Client: The target is a PqqD family protein from a Candidatus Bathyarchaeota archaeon: MSPNIFAKLFRRRRRESREAPTREDFMKLIPVRNPIVEWGEYADGGVYIVVRKGGGVKKEKRLNLDDIGSFIWLNMDGRNSVEDILSRICSKYKLAKVEAETPLLLFLRRLAERKLIAFLPREAISIGEKRRGRRSSSEG

The starting nanobody, numbered sequentially, is: QVQLVETGGGLVQPGGSLRLSCTASGFTDPWLPPTWYRQAPGKQRELVAVIVQAFGQTNYTDSVRGRFTISRDNTKNMVYLQMNSLKPEDTAVYYCNVGPSGSWGQGTQVTVSS

Folding the sequences together gives this model.
Amino acid sequence: MSPNIFAKLFRRRRRESREAPTREDFMKLIPVRNPIVEWGEYADGGVYIVVRKGGGVKKEKRLNLDDIGSFIWLNMDGRNSVEDILSRICSKYKLAKVEAETPLLLFLRRLAERKLIAFLPREAISIGEKRRGRRSSSEG
Amino acid sequence: QVQLVETGGGLVQPGGSLRLSCTASGFTDPWLPPTWYRQAPGKQRELVAVIVQAFGQTNYTDSVRGRFTISRDNTKNMVYLQMNSLKPEDTAVYYCNVGPSGSWGQGTQVTVSS
């Protein structure tokens, strides 16, 4: 089990640890991947995300996720809440929820700050699905 | 911990416009999605509009698409709902939210009637 990036993000910013999100409100939201963000899997199942720096110079970098980060990213399927993902991490990696919760929240916050993901209430997911279904029908 | 105050409701004739405001006080994570909901008498609360902040996008339930616009003023921690071309079926109490559905303000009444 290799949670290095996960653990390092947890300790990196003291300011963030003081201002951690309200867990109860956040845990019920559904994280979703930004659909215009490019990402993929290496042959070993590791995930990379393509990130572009602003500031007038066009530069492209790969953010390589570690084993747990890749698992989290792949479980953002538009149906899992944050608490569902936490439970899956704990089951797969044999972690107590108290060990995994804060690192998960900080990791997800880091992805959201980079605009790689968003958090939606479950009700907002069905709005998108209904609209896509209508378009498919009208093309027939 | 987050307290939500909705204002700007009122009585308006069909075809009219209203602008609702939402003030969130207390600590609010900048990546939580601002939303508007409404609840008509005898009905369940339904989502009306959402800002998907990280994607810079907005989305709406079909019955209000093209008539309502959700927006946010980041400098004032304010969320707005501009409602144009109002119809009697838009009559409801309107609520904003920036977290789970369990933390609600008192809402603001919108009544569209001749």

Consultant: Every structure and change in binding discussed here is a computational prediction, not a measurement.

Client: What does A54F+S101H do to the binder?

Consultant: It is predicted to destabilize the complex, so the starting design remains the incumbent. Binder A54 in CDR2 rests against target K115, while S101 in CDR3 has no lasting partner. Phenylalanine may be too bulky at 54, but the variant has no reliable pose, and neither edit can be blamed alone.

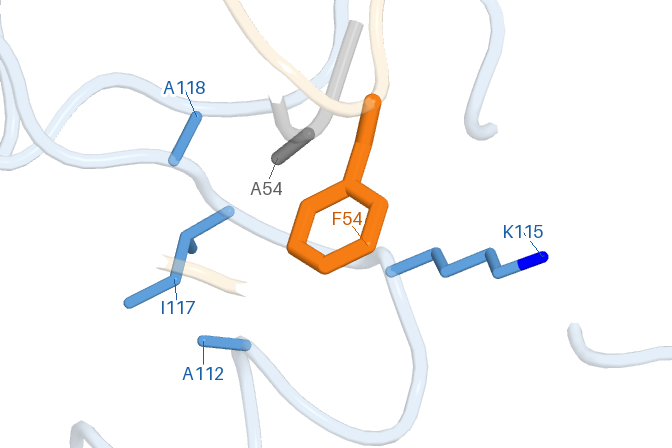
A54F near target A112, K115, I117 and A118, with the old side chain gray, the new one orange and target residues blue. Here and below, any dashes link polar atoms that lie close in one sampled model; a bond that most other predictions lack is treated as absent in the text.

Client: How about L32Y+F55V?

Consultant: Destabilization is predicted, and both edits are dropped. Binder L32 in CDR1 only grazes target L29, whereas F55 in CDR2 nestles against target V32, R33, N34, P35, I117 and A118. Valine probably cannot cover that patch, though the new contacts are uncertain and the tyrosine may contribute.

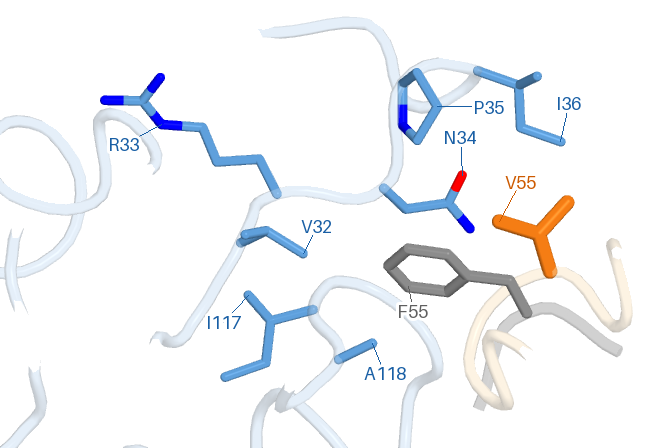
F55V with target V32 to I36, I117 and A118.

Client: And F55H alone?

Consultant: That edit is predicted to destabilize the complex greatly, so F55 stays. The variant cannot be placed on the target with confidence. Histidine keeps a flat ring but is smaller and more polar, which suggests that this patch needs a large nonpolar surface.

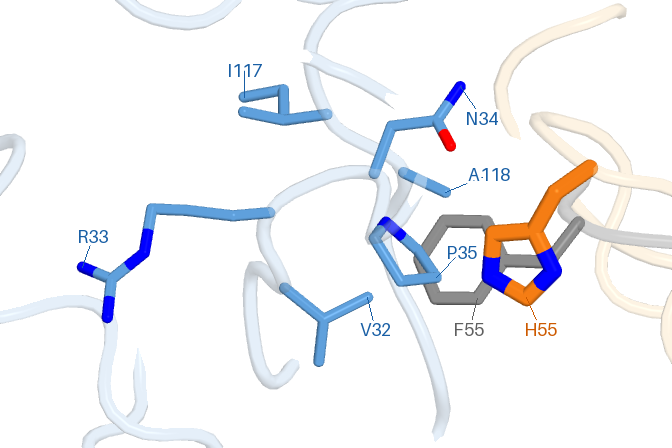
F55H with target V32 to P35, I117 and A118.

Client: What happens with P100G in CDR3?

Consultant: It is predicted to stabilize the complex and becomes the incumbent. The proline lies against target D25, which the glycine hardly reaches, so added contact is not the explanation. Replacing rigid proline with flexible glycine may let the loop settle more comfortably.

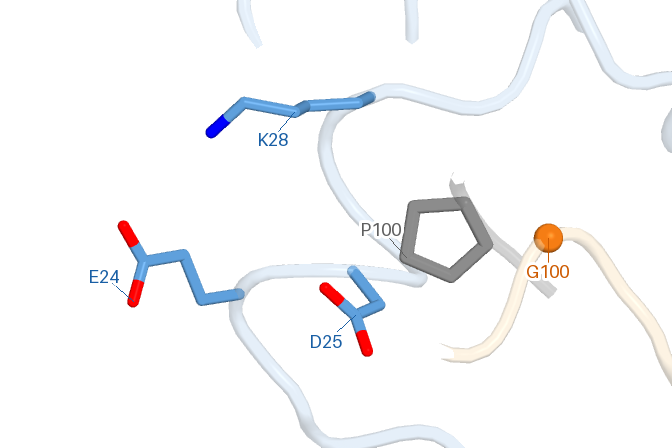
P100G near target E24, D25 and K28.

Client: What does V52L+F55L do on that background?

Consultant: This CDR2 pair is predicted to destabilize the complex and is not kept. Binder position 52 touches target L120 either way, but L55 retains only target N34 and A118 from the phenylalanine's patch. A new contact between binder N59 and target I127 apparently fails to compensate.

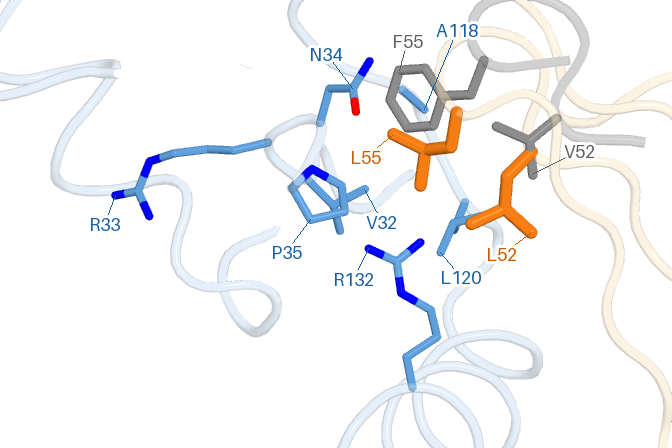
V52L+F55L with target V32 to P35, A118, L120 and R132.

Client: And F55L without V52L?

Consultant: A large destabilization is predicted, leaving the incumbent in place. The broad packing of binder F55 gives way to no dependable pose, so hydrophobicity alone seems insufficient. V52L appears to soften the loss in the paired variant, though its own contacts do not show why.

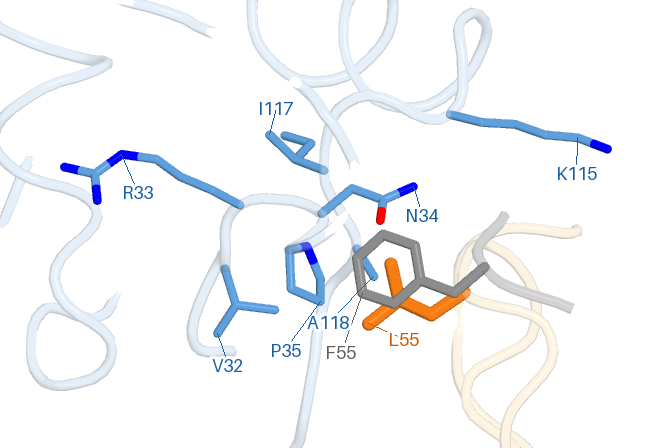
F55L with target V32 to P35, K115, I117 and A118.

Client: How does F55S+G100L fare?

Consultant: It is predicted to destabilize the complex severely and is set aside. Small, polar serine probably cannot replace the ring's packing, and leucine removes the flexible glycine near target D25. The resulting arrangement is uncertain, and the two effects cannot be separated.

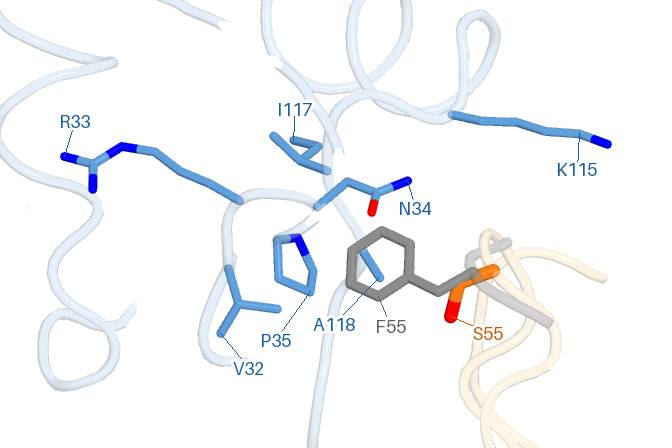
F55S, laid onto the earlier design's pose, with target V32 to P35, K115, I117 and A118.

Client: What about G102S in CDR3?

Consultant: The edit is predicted to stabilize the complex and is carried forward. Binder G102 already hydrogen-bonds to target D25 through its backbone. Serine keeps that bond and adds one from its hydroxyl, a natural partner for a carboxylate and a likely source of the gain. Relative to the incumbent, binder P33 also gains contact with target L120, and binder S101 with target P21.

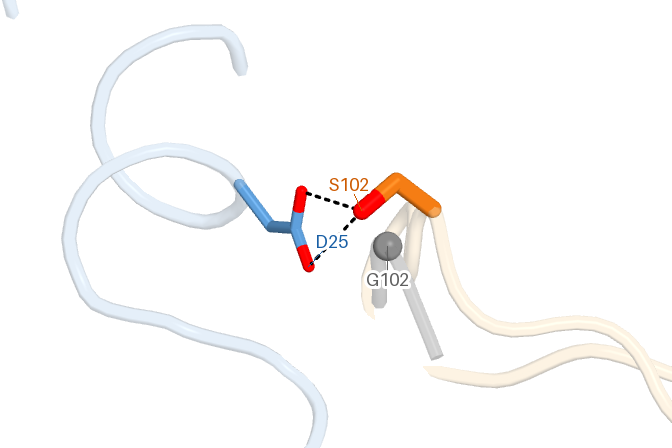
G102S beside target D25.

Client: What does L32I do in CDR1?

Consultant: Predicted stability is essentially unchanged, so leucine stays. In the incumbent it touches target P21 and F26, while isoleucine touches target F26 and F119. This looks like an even trade of nonpolar contacts.

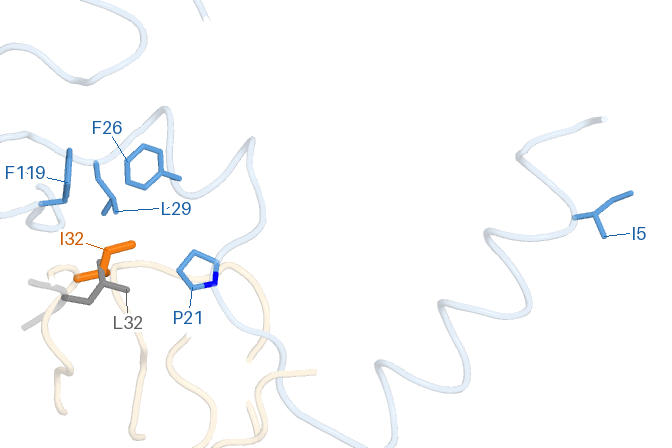
L32I among target I5, P21, F26, L29 and F119.

Client: And F55P+S102V?

Consultant: Together they are predicted to destabilize the complex sharply, and neither is kept. No trustworthy pose emerges. Proline lacks the aromatic ring that covers the patch around target N34, and valine lacks the hydroxyl that bonds to target D25, so both could contribute.

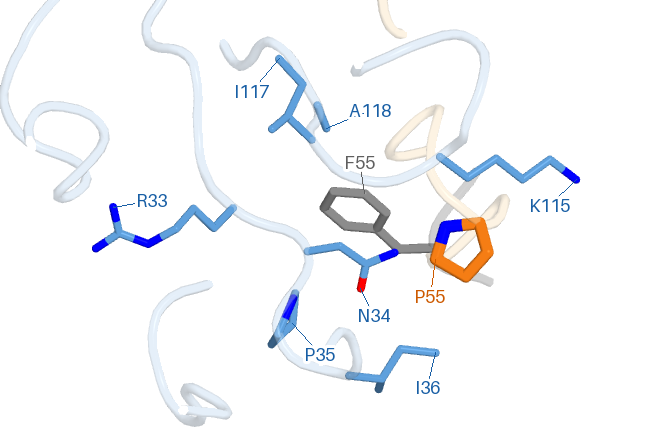
F55P with target R33 to I36, K115, I117 and A118.

Client: What comes of P30D+P33A in CDR1?

Consultant: This variant is predicted to stabilize the complex and takes over as the incumbent. Binder P30 has no consistent partner, but the negatively charged D30 forms a salt bridge with target K115. Binder A33 keeps the proline's packing against target L120 while giving up that against F119. The charge pair is a plausible cause, although neither edit is assessed alone.

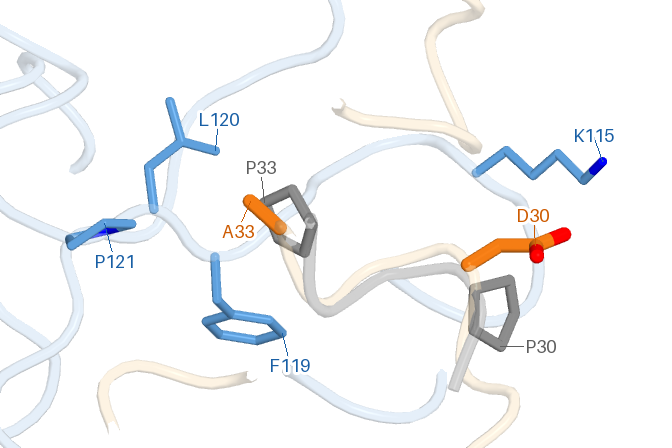
P30D+P33A with target K115, F119, L120 and P121.

Client: How does F27Y, also in CDR1, compare?

Consultant: It is predicted to leave stability about where it is, and F27 remains. The phenylalanine touches target I5. Tyrosine instead lies against target A20 and P21 and hydrogen-bonds to the A20 backbone, while binder Q1 meets target R18. These new contacts bring no evident net benefit.

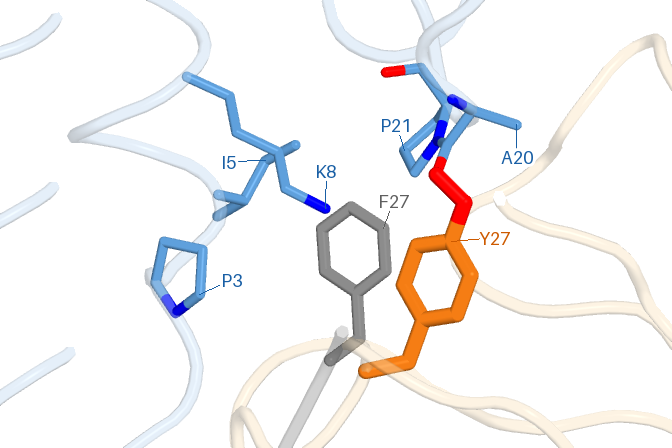
F27Y near target P3, I5, K8, A20 and P21.

Client: What about F27L+S102G?

Consultant: The prediction is a destabilized complex, so the incumbent stands. Binder L27 loses the contact with target I5, and G102 holds target D25 through its backbone only. Losing the hydroxyl reverses an earlier gain and probably matters, though the leucine may add to the cost.

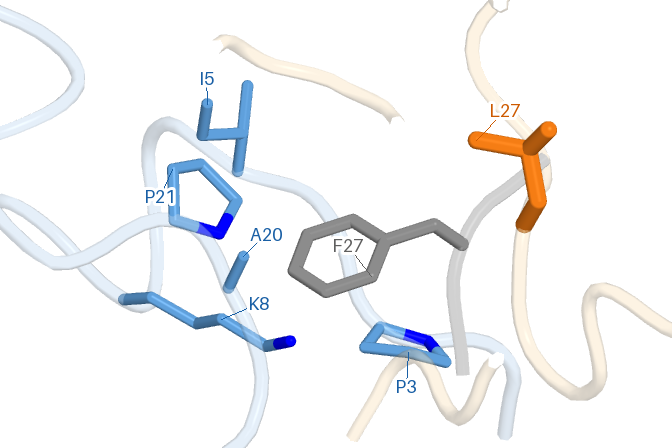
F27L near target P3, I5, K8, A20 and P21.

Client: And T28I+P34M?

Consultant: These CDR1 edits are predicted to stabilize the complex, and both are adopted. Neither position touches the target steadily, before or after. The pose shifts, however: binder L32 gains packing with target F26 and binder Y37 with target E123, while binder S101 leaves target P21. The effect may be indirect, through loop shape, and cannot be assigned to either edit.

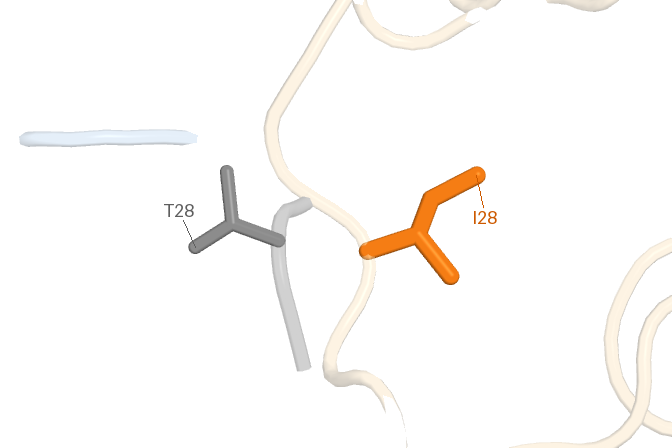
T28I, with no target residue close enough to be drawn.

Client: What does D29P+V52I give?

Consultant: It is predicted neither to stabilize nor to destabilize the complex appreciably, so the incumbent is retained. Binder position 29 in CDR1 still has no regular partner, and isoleucine at 52 meets target L120 just as valine does. The extra carbon seems to add little.

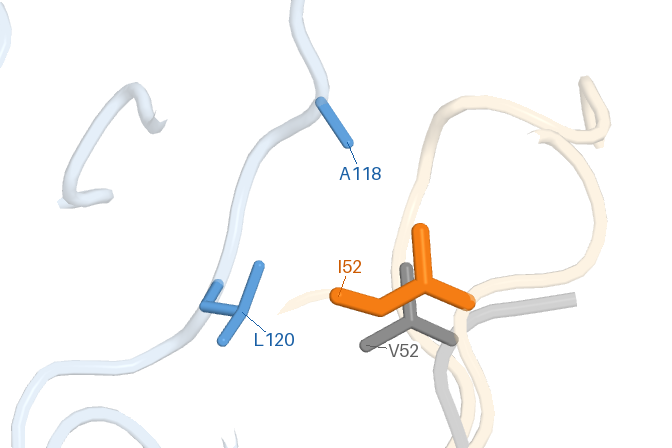
V52I beside target A118 and L120.

Client: Which design is best overall?

Consultant: The one carrying T28I+P30D+P33A+P34M+P100G+G102S, whose interface is confidently modelled and whose complex is predicted to be far more stable than the starting one. Its sequence is: QVQLVETGGGLVQPGGSLRLSCTASGFIDDWLAMTWYRQAPGKQRELVAVIVQAFGQTNYTDSVRGRFTISRDNTKNMVYLQMNSLKPEDTAVYYCNVGGSSSWGQGTQVTVSS

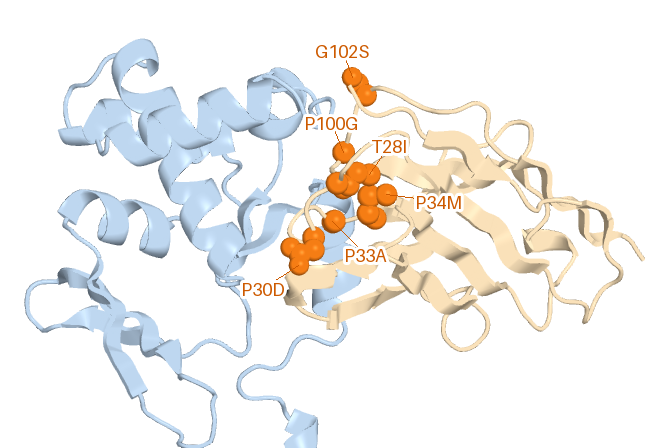
The whole final complex, with the target pale blue, the binder pale orange and side chains that differ from the start as orange spheres.

Client: So what does this target want from a binder?

Consultant: Above all, the predictions favor a large nonpolar ring at binder position 55, covering target V32 to P35, I117 and A118. They also favor a hydroxyl at binder 102 for target D25, glycine over proline at binder 100 and, with less direct support, an acid at binder 30 facing target K115. The paired edits that remove binder prolines 30, 33 and 34 are favored too.

In the modelled interface, binder W31 lies against target R109, A112, A118 and F119, and the backbones of binder W31 and A33 hydrogen-bond to that of target F119. Binder framework residues Y37, L47 and T61 meet the target helix bearing E123 and I127, though neither they nor W31 are varied. Aliphatic side chains suit binder 32 and 52, against target F26 and L120 respectively, and isoleucine appears tolerated at both.

The predictions argue against removing the hydroxyl of binder S102 and, most consistently, against replacing F55 with anything smaller or more polar.